The target was a PD-(D/E)XK endonuclease-like domain-containing protein from Eurybiavirus, possibly represented here by a single domain.

Target sequence: MGLFYQIKPYLDSINNIHALEAPLCSNVLKLAGRVDCIAEYKGELAIIDFKTSTKEKREEWIHDYFAQETAYAIMFQELTGLMPKKLVTIIACETGTPQVFEIYDKFKYARKLKEYIDTYKGAYGEW

The starting design was a 66-residue helical minibinder: SMSFEERARKFLEKYSKSKNKTIREKAKLIRELLNQLEASDDEERRQMLKTKIDILISRIMDILKQ

Modelled complex:
């Protein structure tokens, strides 16, 4: 309940929604998933992901979040031709203040993206 | 030292005619992506293409280890 209230001000920065809770896929990588939101955040097209956490996170702890969002950016670009400008992670914190991470260098997390895909292929098989 | 493109091209020479259908299909995708990479001068697009090629090479190597 209060977690939504924490992030409401950041929700006000979201405009021009392209997708909400949408299935996406990459035919090149044979990968599929469901993205929380694709929209403009502060006027720039973004993959937007929402998380809850007990305590505040440090950026270096959540590279896997950015890797997953990079996968969604690739999927969206393959489906639409549009490459999101940035990754946005909005975290509601149970015992702290909300956090927003805006990541422009999406492919910095390519090594973590491979790990995400390995986990996906372990769960669904190589195709 | 070899460029990324040269390394990818040599990988393709080795595996594009593999007996494994999945490896052949992934190698075909790598070739298509490599062609796009060689034609692109946009750095973000080049990084995206290199990332896809690296992932596909890694998937082929994983299959070969099985």
């Amino acid at each position: 309940m209060g977690l939504f209230y924490q992030i409401k001000p950041y929700l006000d920065s979201i405009n021009n929604i392209h997708a909400l809770e949408a299935p996406l896929c990459s035919n090149v990588l044979k990968l599929a998933g469901r993205v929380d939101c694709i929209a403009e955040y502060k006027g720039e097209l973004a993959i937007i992901d929402f998380k809850t956490s007990t305590k505040e996170k440090r950026e270096e702890w959540i590279h896997d979040y950015f890797a997953q969002e990079t996968a969604y950016a690739i999927m969206f670009q393959e489906l639409t031709g549009l490459m999101p400008k940035k990754l946005v992670t909005i975290i509601a914190c149970e015992t702290g203040t909300p956090q927003v991470f805006e990541i422009y260098d999406k492919f910095k997390y390519a090594r973590k993206l491979k790990e995400y895909i390995d986990t996906y292929k372990g769960a669904y098989g190589e195709w | 030292s070899m460029s990324f493109e040269e390394r990818a091209r040599k990988f393709l020479e080795k595996y594009s005619k593999s007996k494994n259908k999945t490896i052949r299909e992934k190698a075909k995708l790598i070739r298509e992506l490599l062609n796009q990479l060689e034609a692109s001068d946009d750095e973000e697009r080049r990084q995206m293409l290199k990332t896809k090629i690296d992932i596909l090479i890694s998937r082929i190597m994983d299959i070969l280890k099985q």

The site combined helical and loop surfaces. It included the target's hydrophobic Val28, Leu29, Met83, Phe107 and Ile117, interspersed with the charged Glu78, Lys106, Lys114 and Asp118. The starting binder met it mainly through its third helix.

All structures and binding effects described here were computed, and none were measured. Each candidate was made from the baseline, the best design at that point, and compared with it.

## Candidate 1: Arg45Ile

The binder's Arg45, on helix 3, only grazed the target's Gln77. Against the target, the Arg45Ile variant was predicted to perform far worse than the baseline. No reliable binding pose emerged, and the loss of so marginal a contact did not explain why.

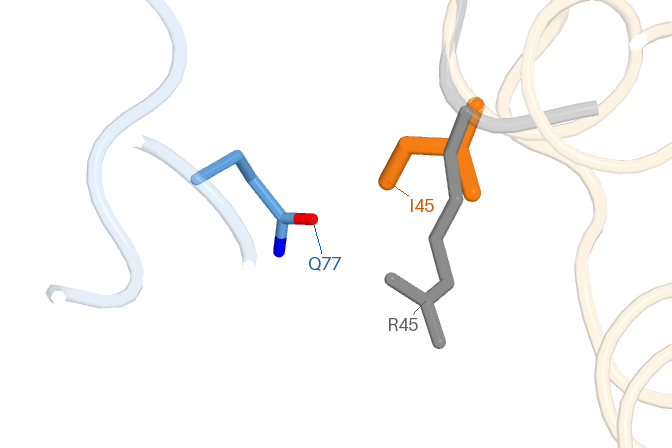
Arg45Ile overlaid on the baseline pose near the target's Gln77, with the old side chain in gray, the new one in orange and target residues in blue. In every panel, a dashed line is a polar contact in that particular model; a bond that most other predictions lack is treated as absent in the text.

## Candidate 2: Lys26Arg and Met48Leu

On the binder's helix 2, Lys26 formed a salt bridge with the target's Glu126, while Met48 on helix 3 lay against the target's Gln77, Met83 and Phe107. For this binder, the two substitutions hindered predicted binding. Leu48 kept those partners and added Ile74, but Arg26 merely brushed the target's Lys30, and the binder's Arg59 also lost its bridge to Glu126. The lost charge pairs may have been the cost, although neither substitution was tested alone.

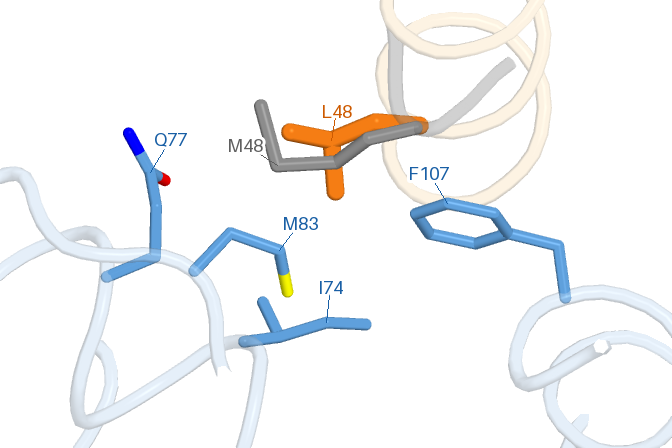
Met48Leu with the target's Ile74, Gln77, Met83 and Phe107.

## Candidate 3: Glu44Asp

The binder's Glu44, on helix 3, paired with the target's Lys106. The complex with the Glu44Asp variant was modelled as much less tight than the baseline. The salt bridge survived, but the binder's Met48 lost contact with the target's Gln77. A shorter acid might have shifted the helix in this background, though the contacts hardly accounted for so large a drop.

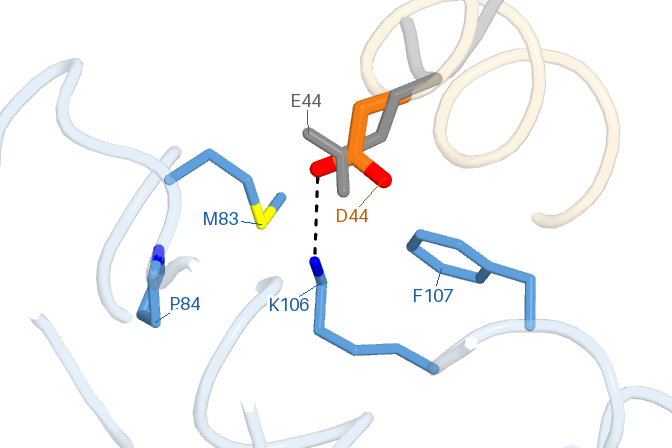
Glu44Asp with the target's Met83, Pro84, Lys106 and Phe107.

## Candidate 4: Thr51Leu

The binder's Thr51, midway along helix 3, rested on the target's Phe107. Replacing it with leucine improved predicted binding. Leu51 reached the target's Ala110 as well as Phe107, and the binder's Asp54 settled against the target's Lys114. Contacts with the target's Met83, Leu113 and Glu126 were lost elsewhere, but a larger nonpolar side chain probably suited this hydrophobic patch better than a hydroxyl. This candidate became the baseline.

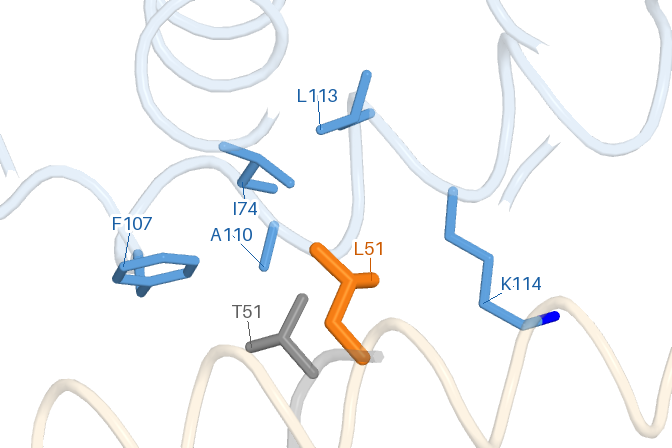
Thr51Leu with the target's Ile74, Phe107, Ala110, Leu113 and Lys114.

## Candidate 5: Glu44Asp and Leu51Asn

The binder's Glu44 now touched the target's Phe107 while pairing with Lys106, and Leu51 covered Phe107 and Ala110. The variant carrying Glu44Asp and Leu51Asn performed far worse than the baseline in the predictions. It had no dependable pose. A polar amide on the hydrophobic patch was a plausible cause, but its effect could not be separated from that of Asp44.

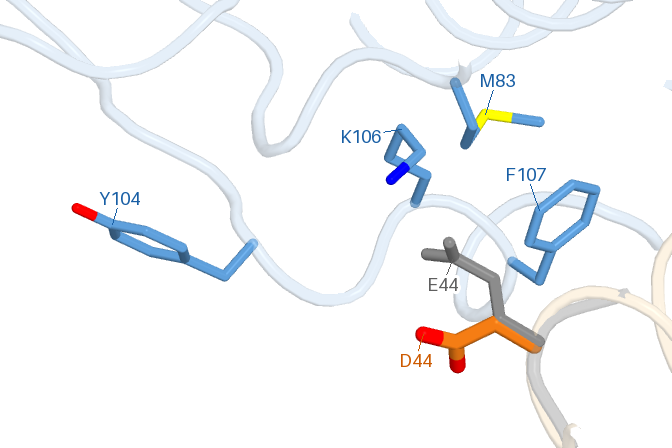
Glu44Asp overlaid on the baseline pose, with the target's Met83, Tyr104, Lys106 and Phe107.

## Candidate 6: Arg59Glu

Toward the end of helix 3, the binder's Arg59 donated a hydrogen bond to the backbone of the target's Leu29. Arg59Glu severely hindered predicted binding. The complex could not be modelled with confidence. Glutamate cannot normally donate that bond, which suggested that an anchor to the target's loop had been removed.

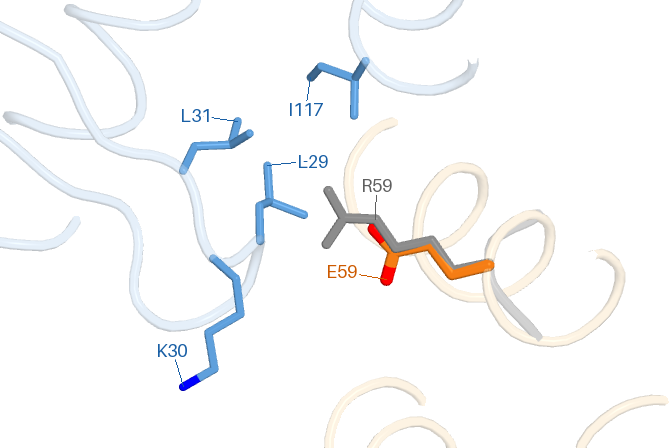
Arg59Glu overlaid on the baseline pose, with the target's Leu29, Lys30, Leu31 and Ile117.

## Candidate 7: Ile55Tyr and Gln66Leu

The binder's Ile55, on helix 3, sat against the target's Leu29, Lys114 and Ile117, whereas the terminal Gln66 had no lasting contact. With Ile55Tyr and Gln66Leu, the binder was expected to bind far less tightly than the baseline. Its placement became uncertain. Crowding by the tyrosine ring seemed the likelier cause, though the paired change left that unproven.

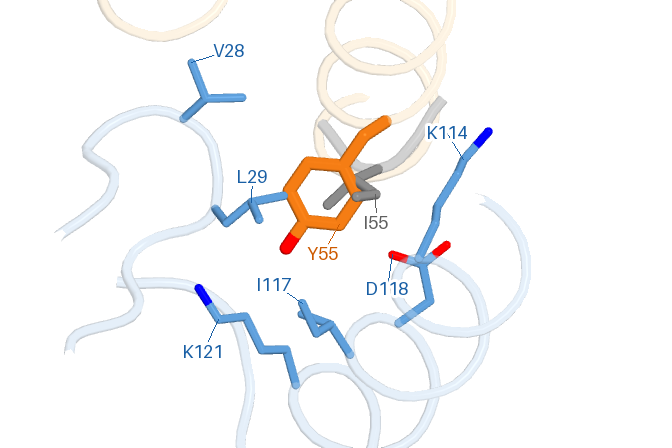
Ile55Tyr with the target's Val28, Leu29, Lys114, Ile117, Asp118 and Lys121.

## Candidate 8: Gln47Trp

The binder's Gln47, on helix 3, leaned on the target's Phe107. Tryptophan at this position greatly worsened predicted binding. No convincing pose was found. Although two aromatic rings can stack, the indole may have been too bulky for the space beside Phe107.

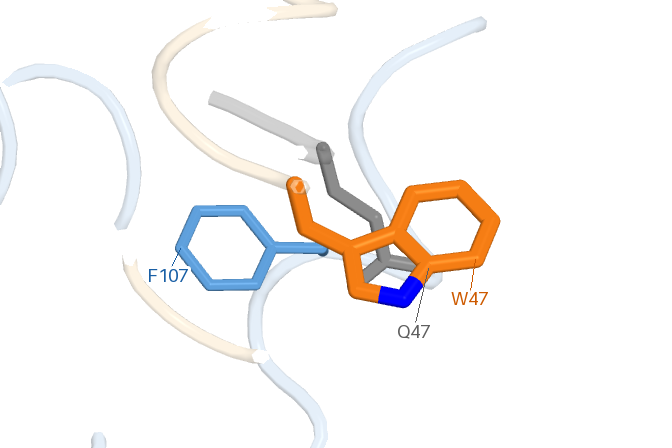
Gln47Trp beside the target's Phe107.

## Candidate 9: Leu33Trp

The binder's Leu33, on helix 2, made only glancing contact with the target's Val28. The Leu33Trp variant was computed to perform far worse than the baseline. It lacked a well-defined pose. So slight a contact offered little explanation, though the large ring might have disturbed packing between the binder's own helices.

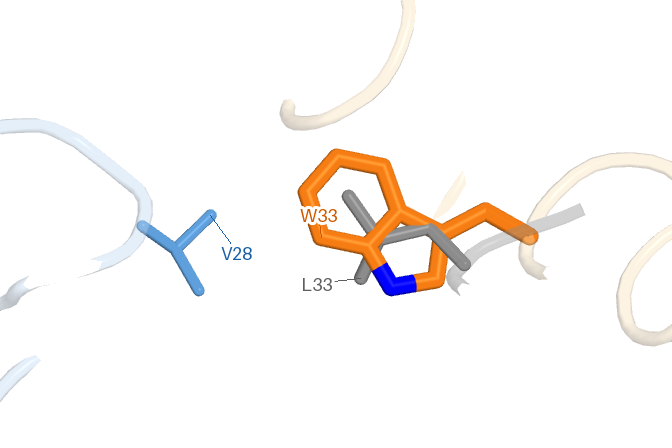
Leu33Trp near the target's Val28.

## Candidate 10: Arg59Tyr

This substitution replaced the binder's Arg59, the hydrogen-bond donor to the target's Leu29 backbone, with an aromatic residue. Arg59Tyr was a major hindrance to predicted binding. Again no trustworthy pose resulted. Since neutral tyrosine fared poorly just as glutamate had, the position probably depended on arginine's reach, charge or donor geometry.

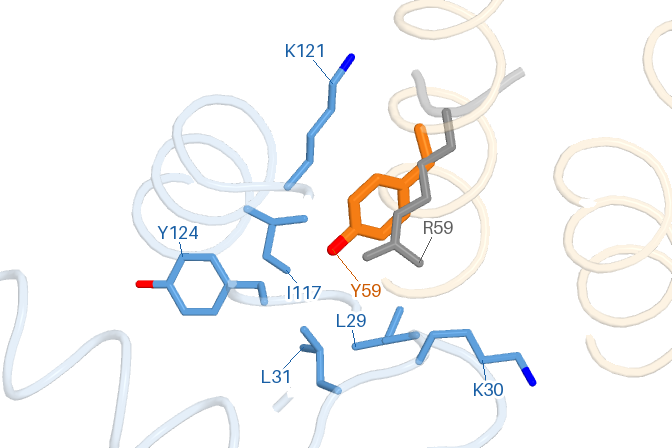
Arg59Tyr with the target's Leu29, Lys30, Leu31, Ile117, Lys121 and Tyr124.

## Candidate 11: Lys10Leu

The binder's Lys10, on helix 1, had no persistent contact with the target. The Lys10Leu variant was predicted to bind less tightly than the baseline. Leu10 made no steady contact either, so the interface did not explain the result. An indirect effect on the binder's fold or surface charge was possible.

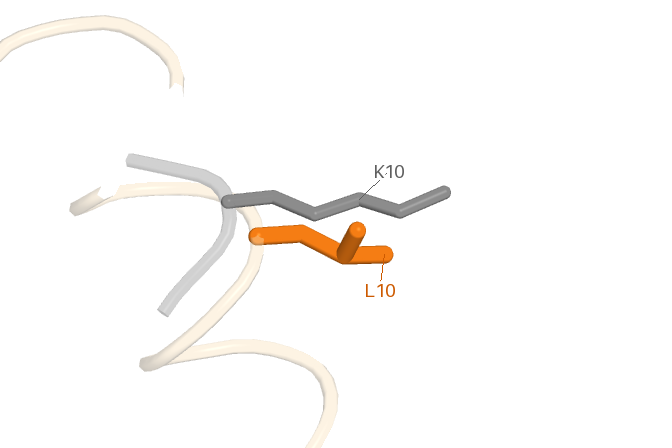
Lys10Leu, with no target residue close enough to be drawn.

## Candidate 12: Met48Phe

In the baseline, the binder's Met48 nestled among the target's Ile74, Gln77 and Phe107. Phenylalanine there sharply worsened computed binding. The ring kept Ile74 and Phe107, left Gln77, and reached the target's Thr70, Met83 and Lys106. However, the binder's Glu44 and Leu51 both came off Phe107, suggesting that the rigid ring found room at its neighbours' expense.

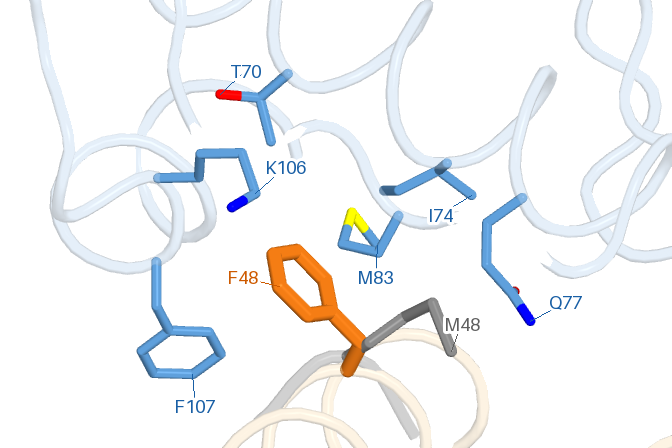
Met48Phe with the target's Thr70, Ile74, Gln77, Met83, Lys106 and Phe107.

## Candidate 13: Lys26Arg and Gln47Ser

The binder's Lys26 lay against the target's Trp127, and Gln47 against Phe107. The variant with Lys26Arg and Gln47Ser fell far below the baseline in predicted performance. It adopted a different pose, with Arg26 on the target's Leu20 and Ser47 skimming Leu3, Thr52 and Glu94. Serine may have been too short to hold Phe107, but Arg26 could also have contributed.

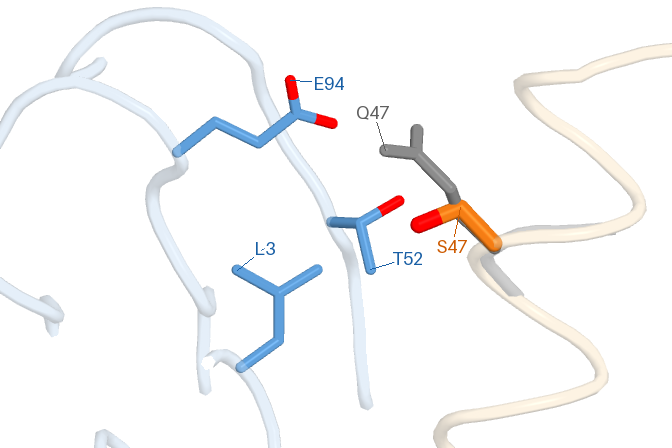
Gln47Ser with the earlier binder overlaid on the variant's pose, showing the target's Leu3, Thr52 and Glu94.

## Candidate 14: Glu44Phe

The binder's Glu44 combined a salt bridge to the target's Lys106 with packing against Phe107. Glu44Phe strongly hindered modelled binding. The binder could no longer be placed reliably. Phenylalanine removed the acidic partner for Lys106 and added bulk, either of which could have been responsible.

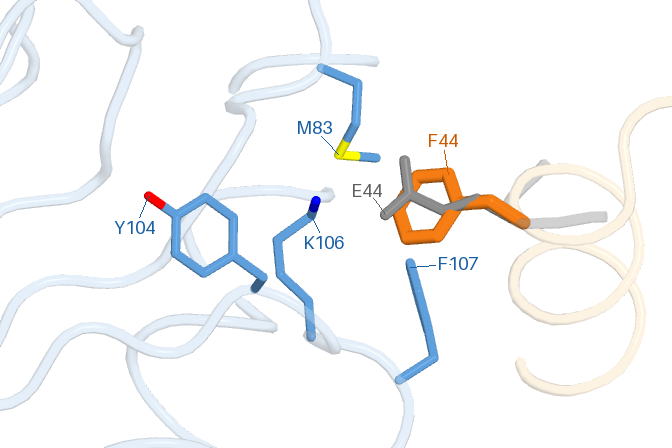
Glu44Phe overlaid on the baseline pose, with the target's Met83, Tyr104, Lys106 and Phe107.

## Candidate 15: Gln47Arg

Here arginine replaced the binder's Gln47, which bordered the target's Phe107. The resulting complex was predicted to be far less tight than the baseline. Arg47 kept Phe107 and gained a salt bridge to the target's Asp105, but the binder's Glu44 left Phe107, and its Asp62 approached the target's like-charged Asp118. An exposed salt bridge apparently did not compensate for a poorer fit along the helix.

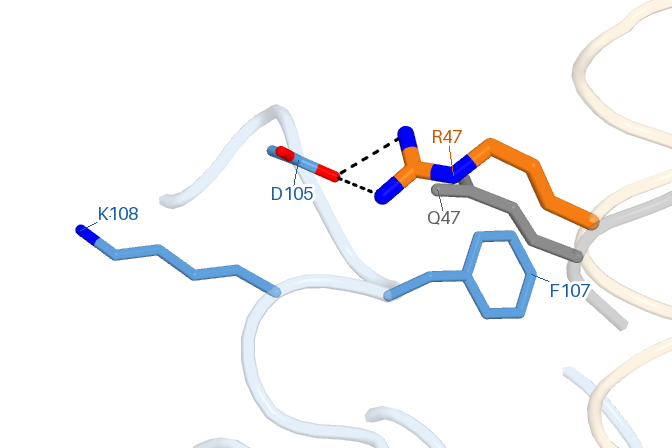
Gln47Arg with the target's Asp105, Phe107 and Lys108.

## Candidate 16: Asn35Asp and Glu44Asp

The binder's Asn35, on helix 2, had no regular target contact, while Glu44 engaged the target's Lys106 and Phe107. Together, Asn35Asp and Glu44Asp improved predicted binding. Asp35 stayed clear of the target, and Asp44 kept both partners while adding Met83. The binder's Lys52 moved from the target's Leu29 to Val28, and Arg59 gained a hydrogen bond to the Val28 backbone and packing against Lys30. The binder's Leu51 left Phe107, and Ile55 left the target's Leu29.

The helix seemed to have reseated itself. Glu44Asp alone had fared poorly in the starting design, so its effect probably depended on context, and neither substitution could take sole credit. Both were carried forward as the new baseline.

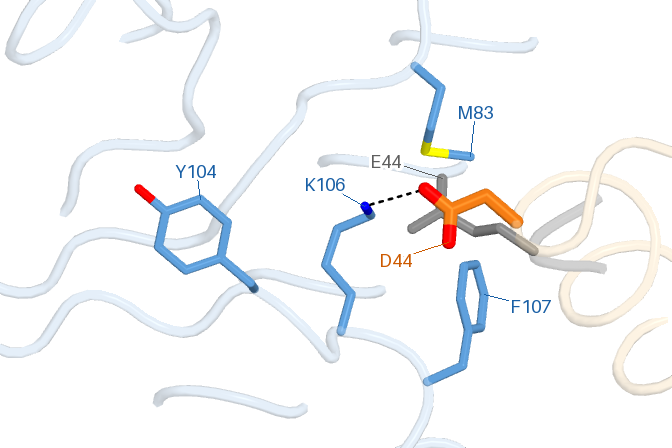
Glu44Asp with the target's Met83, Tyr104, Lys106 and Phe107.

## Candidate 17: Arg45Ile

The binder's Arg45 still made only faint contact with the target's Gln77. On this baseline, the Arg45Ile variant performed better in the predictions. Ile45 packed against the target's Gln77 and Met83, and the binder's Met48 regained Met83. The same substitution had been very unfavorable in the starting design, so the intervening changes had probably positioned the helix where isoleucine could extend the hydrophobic contact. It was retained.

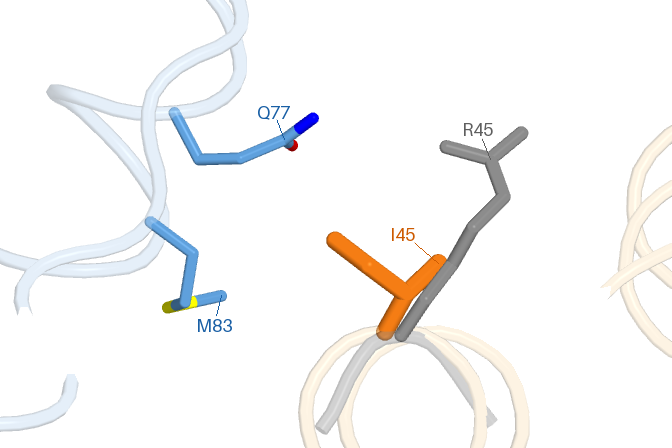
Arg45Ile with the target's Gln77 and Met83.

## The resulting design

The best design overall carried Asn35Asp, Glu44Asp, Arg45Ile and Thr51Leu. It was predicted to bind far better than the starting design, with a confidently modelled interface.

Final sequence: SMSFEERARKFLEKYSKSKNKTIREKAKLIRELLDQLEASDDEDIRQMLKLKIDILISRIMDILKQ

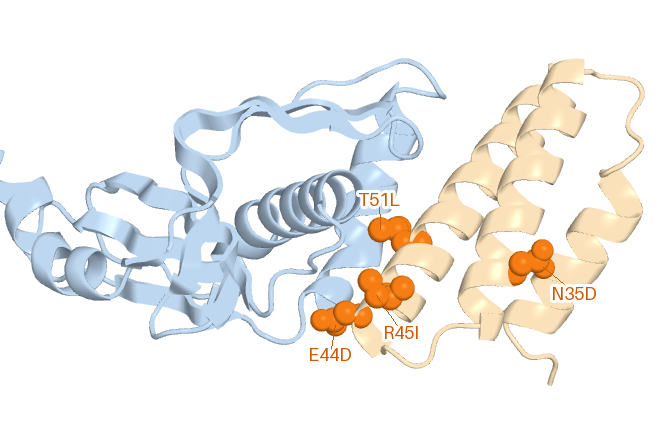
The final complex, with the target in pale blue, the binder in pale orange and the side chains that differ from the start as orange spheres.

## What the target wanted

The predictions favored a single helix with an aliphatic middle and charged anchors toward its ends. The binder's Ile45 and Met48 covered the target's Gln77 and Met83, with Met48 also reaching Ile74 and Phe107. Leu51 sat on the target's Ala110 and Lys114, Ile55 on Lys114 and Ile117, and Leu56 on Val28.

At one end, the models preferred an acid at binder position 44 facing the target's Lys106, and glutamine at 47 beside Phe107. At the other, they preferred arginine at 59, hydrogen-bonded to the backbone of the target's Val28 and Leu29. The binder's Lys52 paired with the target's Glu78, and Asp54 and Ser58 met Lys114, although these positions were never varied.

Aromatic bulk was the clearest thing to avoid: every candidate introducing it, at binder position 33, 44, 47, 48, 55 or 59, was predicted to bind much worse. Extra contacts were no guarantee of improvement when neighbouring ones were disturbed. Asp44 and Ile45 were favored only alongside other substitutions, so neither could be assumed to transfer to another background.